Scientist: Which surface of the target, an MmcQ/YjbR family DNA-binding protein, does this 71-residue minibinder cover?

Target: MTDEDLISLALGLPEAAESSHFGTRDFRVRGKIFMTLRGPDFCVVKLTPDQQQMASAVMPRHVAAVPGSWGLKGWTRLFHRDAGNEEIKRLLRQAWRNVAPKSMALPED

Starting binder: SDEEDEEAFRLALRNLNSPNPSLRQLVLFRRGFKWARDNGIDFSSVYRSQGFDTPDDFIESLSATIEEALQ

Colleague: It covers the target's loop residue Phe22 and neighbouring His21, strand residues Arg28, Lys32 and Ile33, and a patch around Arg38, Trp70 and Lys73. All the structures and binding effects here are computed, not measured. Each mutant is compared with the parent, the best design so far.

Scientist: Binder Gln50, in helix 3, rests against target His21 and makes a backbone hydrogen bond to Arg28. Should I prioritize Gln50Asn?

Colleague: No, predicted binding falls sharply, and the mutant has no reliable placement. Asparagine keeps the amide but is one carbon shorter, so reach may matter here.

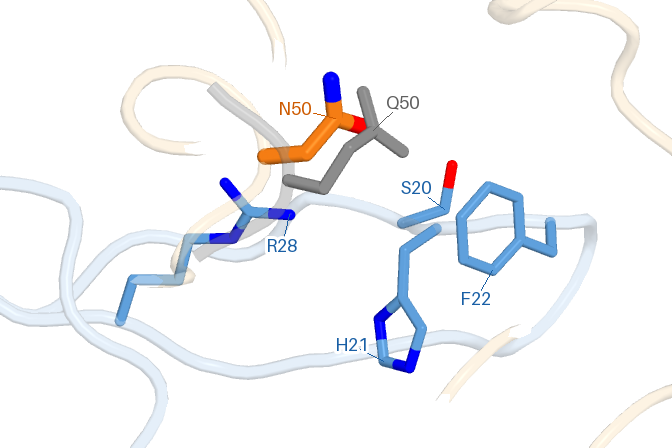
Gln50Asn near target His21, Phe22 and Arg28, with the old side chain gray, the new one orange and target residues blue. These views use one predicted model apiece and draw its polar contacts as dashes; only those that persist from model to model count as bonds in the text.

Scientist: Binder Phe29 contacts target Phe22, which Phe33 grazes. Gly51 pairs backbones with target Ile33, and Glu60 meets target Ser69 and Trp70. How do Phe29Gln, Phe33Met, Gly51Tyr and Glu60Met together affect recognition?

Colleague: Predicted recognition suffers greatly, and no dependable pose emerges. Losing aromatic packing or crowding the glycine's loop could contribute, but the substitutions can't be separated.

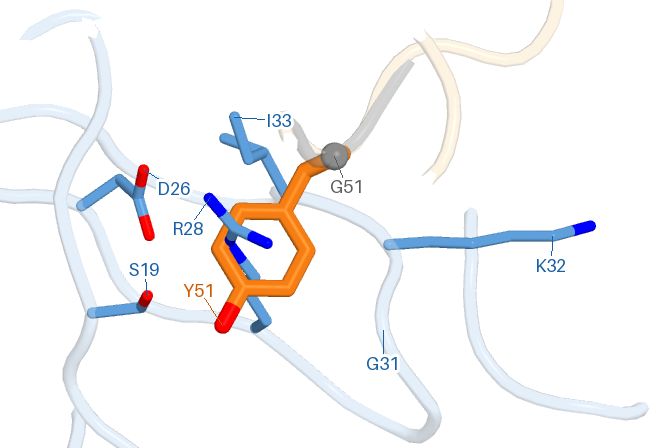
Gly51Tyr laid onto the parent's pose, near target Arg28, Lys32 and Ile33.

Scientist: Binder Phe58, in helix 4, lies against target Phe22. Is Phe58Met likely to reinforce the interaction?

Colleague: Yes, it is predicted to, and this becomes the parent. Methionine keeps the contact and binder Gln50 also reaches Phe22, although binder Leu26, Phe52 and Glu68 lose packing against target Phe22, Trp75 and Arg38, respectively. A flexible hydrophobic chain may accommodate the target's ring better.

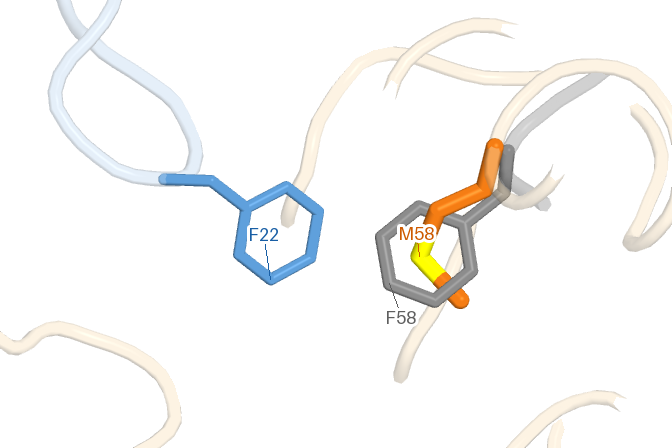
Phe58Met beside target Phe22.

Scientist: Leu62, a turn along that helix, also touches target Phe22. Does Leu62Phe make a better binder?

Colleague: No, a much worse one is predicted, with an uncertain binding position. A larger, rigid ring probably crowds the space that Phe22 occupies.

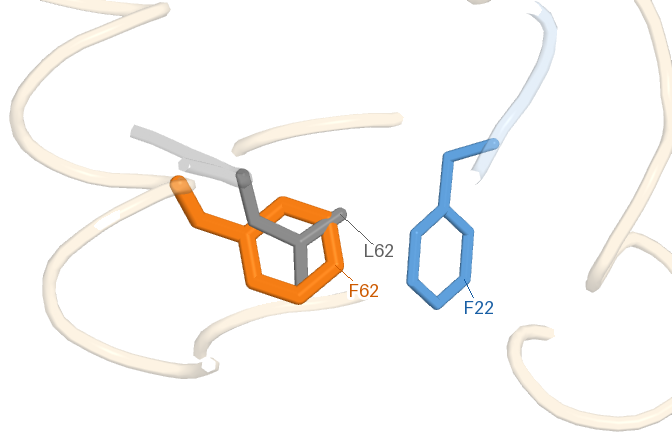
Leu62Phe beside target Phe22.

Scientist: Binder Glu60 hydrogen-bonds to target Ser69 and leans on Trp70. Does Glu60Asp gain or lose affinity?

Colleague: It gains predicted affinity and is carried forward. Both contacts persist, so they don't explain the gain. Asp60 is also modelled in a salt bridge with target Lys73, which the shorter acid may suit.

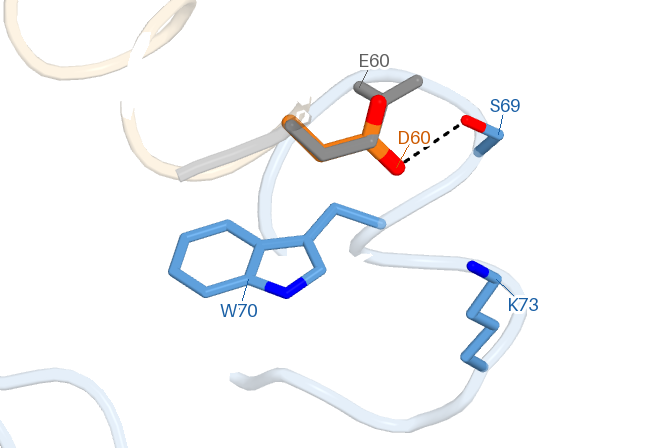
Glu60Asp near target Ser69, Trp70 and Lys73.

Scientist: Binder Asn20 and Leu28 have no consistent target contact, Ser49 makes a backbone hydrogen bond to target Arg28, and Ala64 touches target Trp70. With Asn20Arg, Leu28Ile, Ser49Glu and Ala64Tyr, would the complex be more or less stable?

Colleague: More stable, by prediction, and all four stay. Tyr64 spreads from helix 4 across target Arg38, Phe42, Val66, Pro67 and Trp70, while contacts at the other three positions are unchanged. Binder Phe52 and Asp57 pick up target Trp75, and Ser61 loses its backbone bond to target Arg38. Covering a largely hydrophobic patch with a ring plausibly helps, though no mutant isolates it.

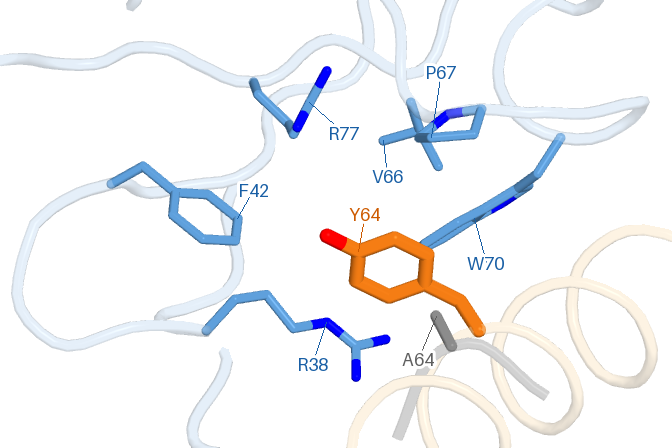
Ala64Tyr among target Arg38, Phe42, Val66, Pro67 and Trp70.

Scientist: Binder Ser61, in helix 4, still has a hydrogen bond to target Arg38 and touches Trp70. Is Ser61Met worth prioritizing?

Colleague: No, computed binding falls. Methionine reaches target His21, Phe22 and Trp70, but the hydrogen bond disappears, as does the binder's packing on target Trp75. This site may favor something small and polar.

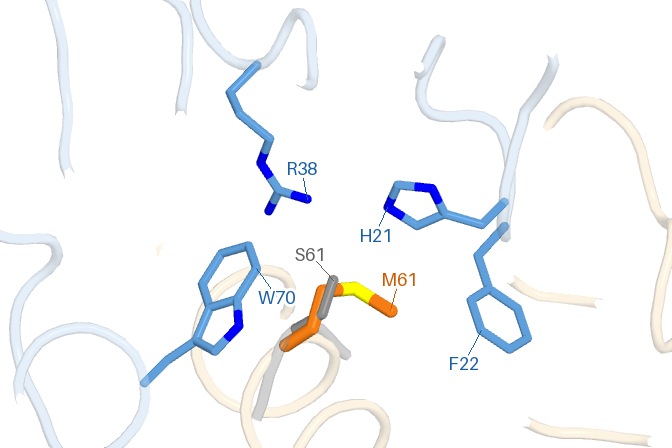
Ser61Met near target His21, Phe22, Arg38 and Trp70.

Scientist: Binder Gln50 and Leu62 touch target Phe22, while Gln50, Gly51 and Thr65 hydrogen-bond to target Arg28, Ile33 and Arg38, respectively. What do Gln50Glu, Gly51Val, Leu62Ile and Thr65Asp do to recognition?

Colleague: It is expected to suffer badly, and the pose becomes unreliable. Branched valine might obstruct the backbone pairing, but the new charges or the reshaped side chain at 62 could also be responsible.

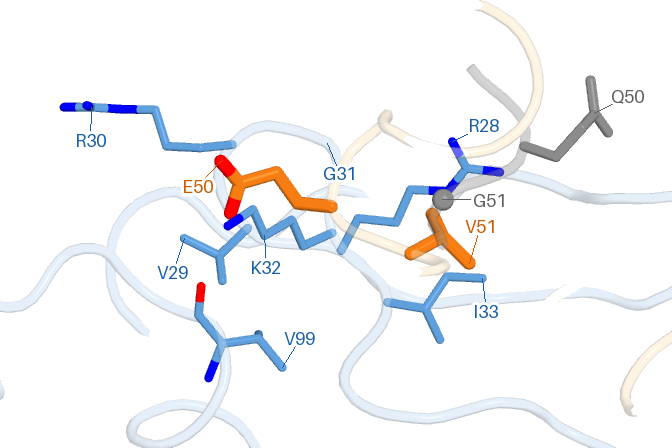
Gln50Glu and Gly51Val laid onto the parent's pose, near target Arg28, Lys32 and Ile33.

Scientist: Binder Glu49, in helix 3, makes a backbone hydrogen bond to target Arg28. Would Glu49Pro reinforce the interaction?

Colleague: No, it is predicted to undermine it severely. That bond survives, but binder Gly51 loses its pairing with target Ile33, and the packing on target Trp75 goes. Proline lacks an amide hydrogen and restricts the backbone, so it may distort the helix and the following loop.

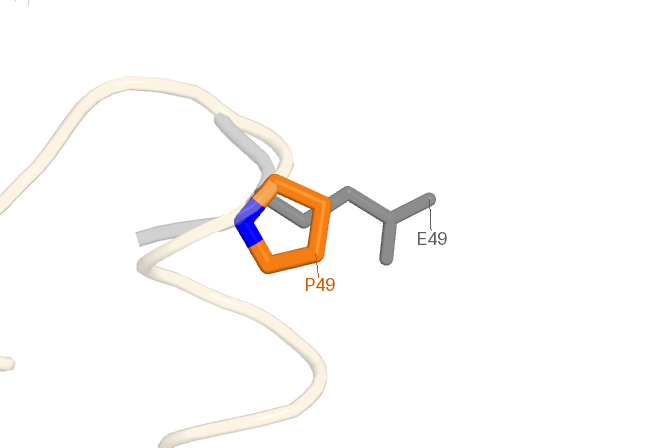
Glu49Pro, with no target residue close enough to be drawn.

Scientist: Binder Phe29, Glu49, Gly51 and Thr65 meet target Phe22, Arg28, Ile33 and Arg38, respectively. Do Phe29Gln, Glu49Met, Gly51Asp and Thr65Ser improve the binder?

Colleague: No, it is modelled as far worse. Positions 29 and 49 keep their partners, Asp51 forms a salt bridge with target Lys32 and bonds to Ile33's backbone, and Ser65 switches to target Phe22's backbone. However, the backbone pairing is gone, binder Phe52 leaves target Ile33 and Trp75 for Phe22, and binder Gln50 loses Phe22. The new contacts apparently don't compensate, though no single substitution can be blamed.

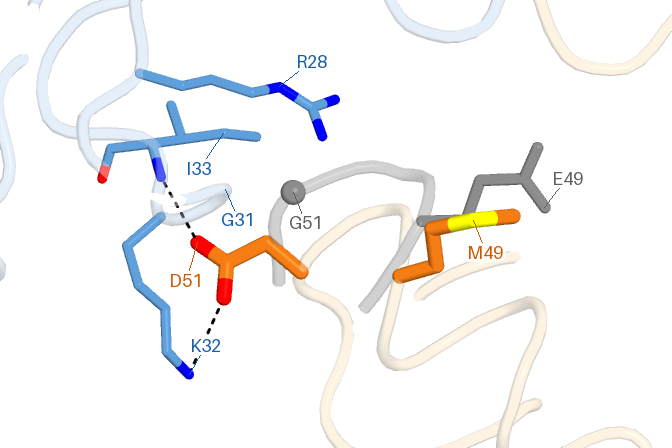
Gly51Asp and Glu49Met near target Arg28, Lys32 and Ile33.

Scientist: Binder Pro19 brushes target Gly23, and Gly51 pairs with target Ile33. Asp60 engages target Ser69, Trp70 and Lys73, and Ser61 meets target Arg38 and Trp70. Is affinity gained or lost with Pro19Leu, Gly51Leu, Asp60Ser and Ser61Asn?

Colleague: Much of the predicted affinity is lost, and there is no trustworthy pose to inspect. Replacing the glycine and removing a salt-bridging acid are both plausible causes.

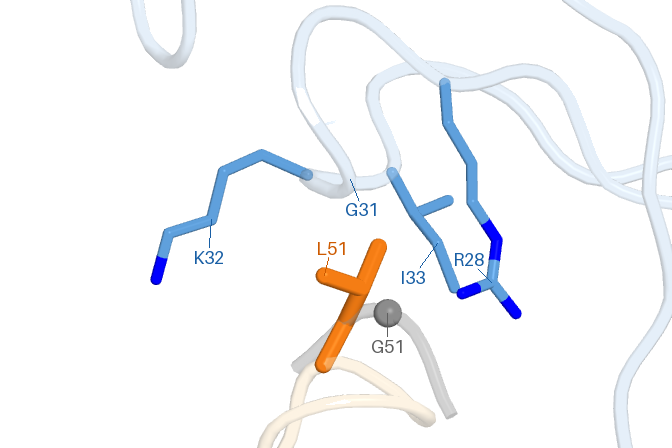
Gly51Leu near target Arg28, Gly31, Lys32 and Ile33.

Scientist: If Gly51Thr alone went into the binder loop that pairs with target Ile33, would the complex be more or less stable?

Colleague: Far less stable, the prediction says, with no convincing arrangement. This isolates position 51. Having no side chain, glycine probably permits a bend and a close backbone approach that threonine cannot.

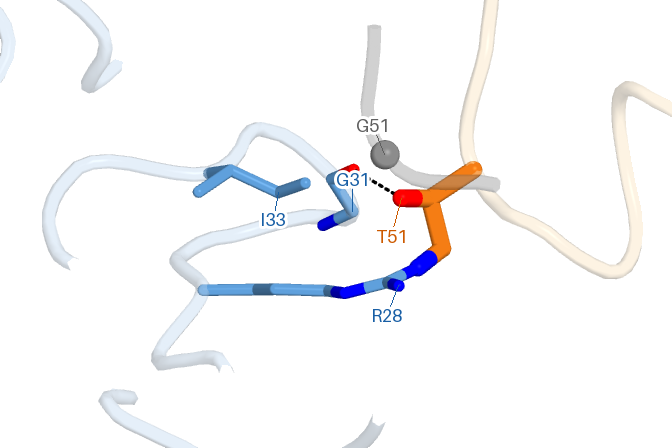
Gly51Thr near target Arg28, Gly31 and Ile33.

Scientist: Binder Glu68, in helix 4, only skims target Arg38 and Phe42. Should Glu68Leu be a priority?

Colleague: Yes, predicted binding rises, and it becomes the parent. Leucine settles against both residues and binder Ser61 gains a hydrogen bond to target His21, although packing on target Trp75 is lost. A nonpolar chain likely suits the phenylalanine ring and arginine's hydrocarbon stem.

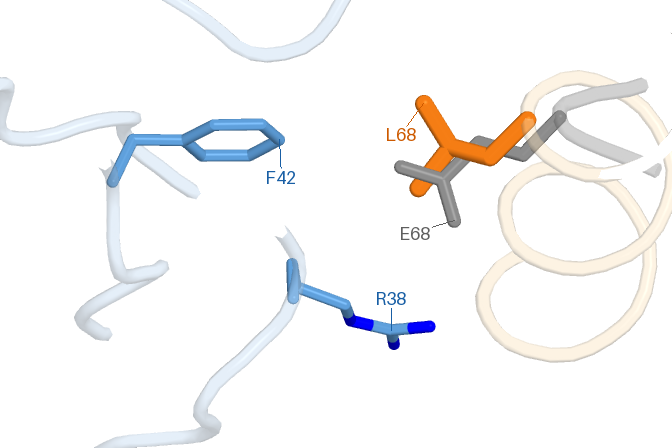
Glu68Leu beside target Arg38 and Phe42.

Scientist: Binder Asp57, also in helix 4, forms a salt bridge with target Lys73. How does Asp57Trp affect recognition?

Colleague: Computed recognition suffers heavily, leaving the binder's placement unresolved. Tryptophan removes the charge and adds considerable bulk, and either could explain it.

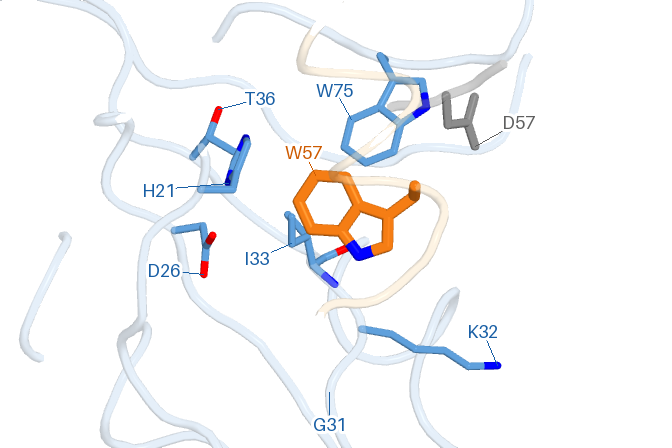
Asp57Trp laid onto the parent's pose, near target His21, Lys32, Ile33 and Trp75.

Scientist: Binder Ser61 now hydrogen-bonds to target His21 and Arg38 and touches Trp70. Is Ser61Tyr likely to strengthen the interaction?

Colleague: No, it is expected to weaken it. Tyrosine keeps those bonds and adds packing, and binder Gln50 and Phe52 find new contacts. But binder Leu16 loses target Phe22, while Gly51 and Phe52 lose target Ile33. The ring may wedge the binder away from that strand.

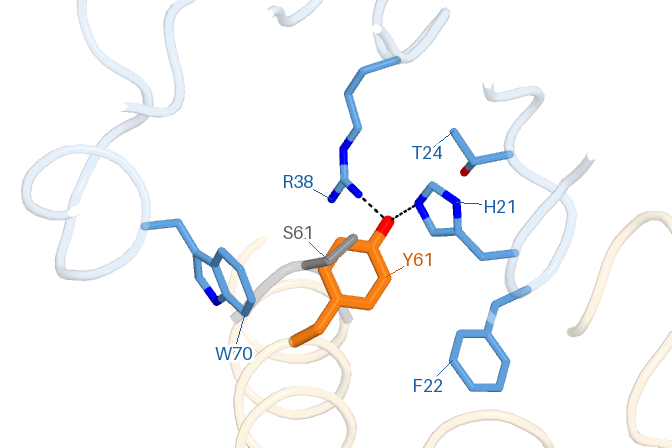
Ser61Tyr among target His21, Phe22, Arg38 and Trp70.

Scientist: With serine making those same contacts, does Ser61Met make a better binder now that the parent carries Leu68?

Colleague: No, a far worse one by prediction. Methionine lies against target His21, Phe22, Arg38 and Trp70 but makes neither hydrogen bond. Since tyrosine keeps the bonds and still loses, excess size is the likeliest shared cause.

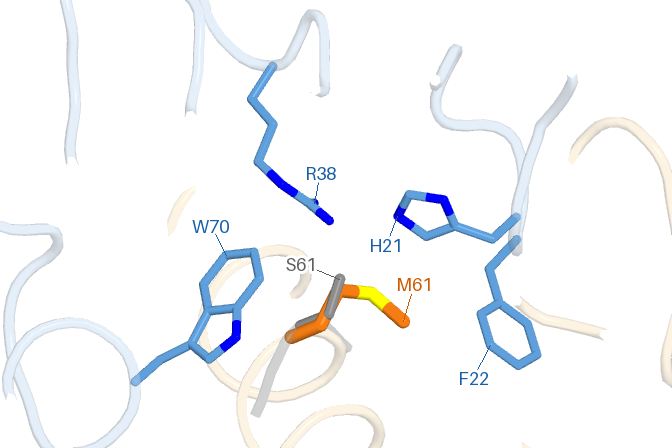
Ser61Met among target His21, Phe22, Arg38 and Trp70.

Scientist: Which design comes out best overall?

Colleague: The one carrying Asn20Arg, Leu28Ile, Ser49Glu, Phe58Met, Glu60Asp, Ala64Tyr and Glu68Leu. It is predicted to bind far better than the start, with a confidently modelled interface.

Its sequence: SDEEDEEAFRLALRNLNSPRPSLRQLVIFRRGFKWARDNGIDFSSVYREQGFDTPDDMIDSLSYTIELALQ

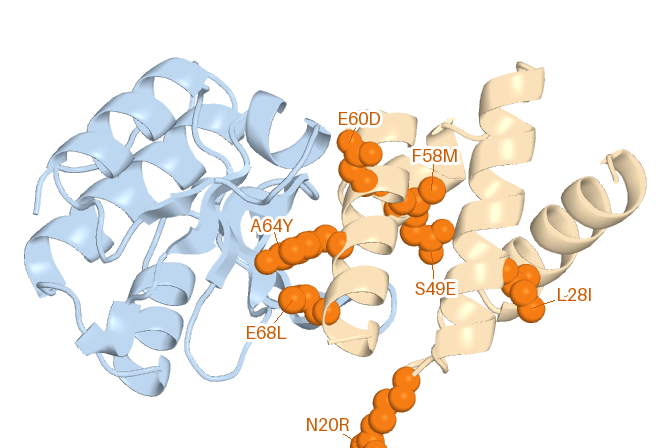
The final complex, with the target pale blue, the binder pale orange and side chains that differ from the start as orange spheres.

Scientist: So what does this target want from a binder?

Colleague: The predictions favor a hydrophobic cradle for target Phe22, built from binder Leu16, Pro21, Phe29, Phe33, flexible Met58 and Leu62, with the full length of Gln50 alongside. They favor glycine at binder position 51 for backbone pairing with target Ile33, and aspartates at 57 and 60 facing target Lys73. Leucine at binder position 68 suits target Arg38 and Phe42, and tyrosine at 64 probably suits the adjoining patch around target Trp70. Binder position 61 does best with small, polar serine.

They argue against proline at binder position 49, a shorter amide at 50, replacing Gly51, and extra bulk at 57, 61 or 62. Added contacts seem a poor trade when they displace the backbone pairing or crowd a site that fits a small residue.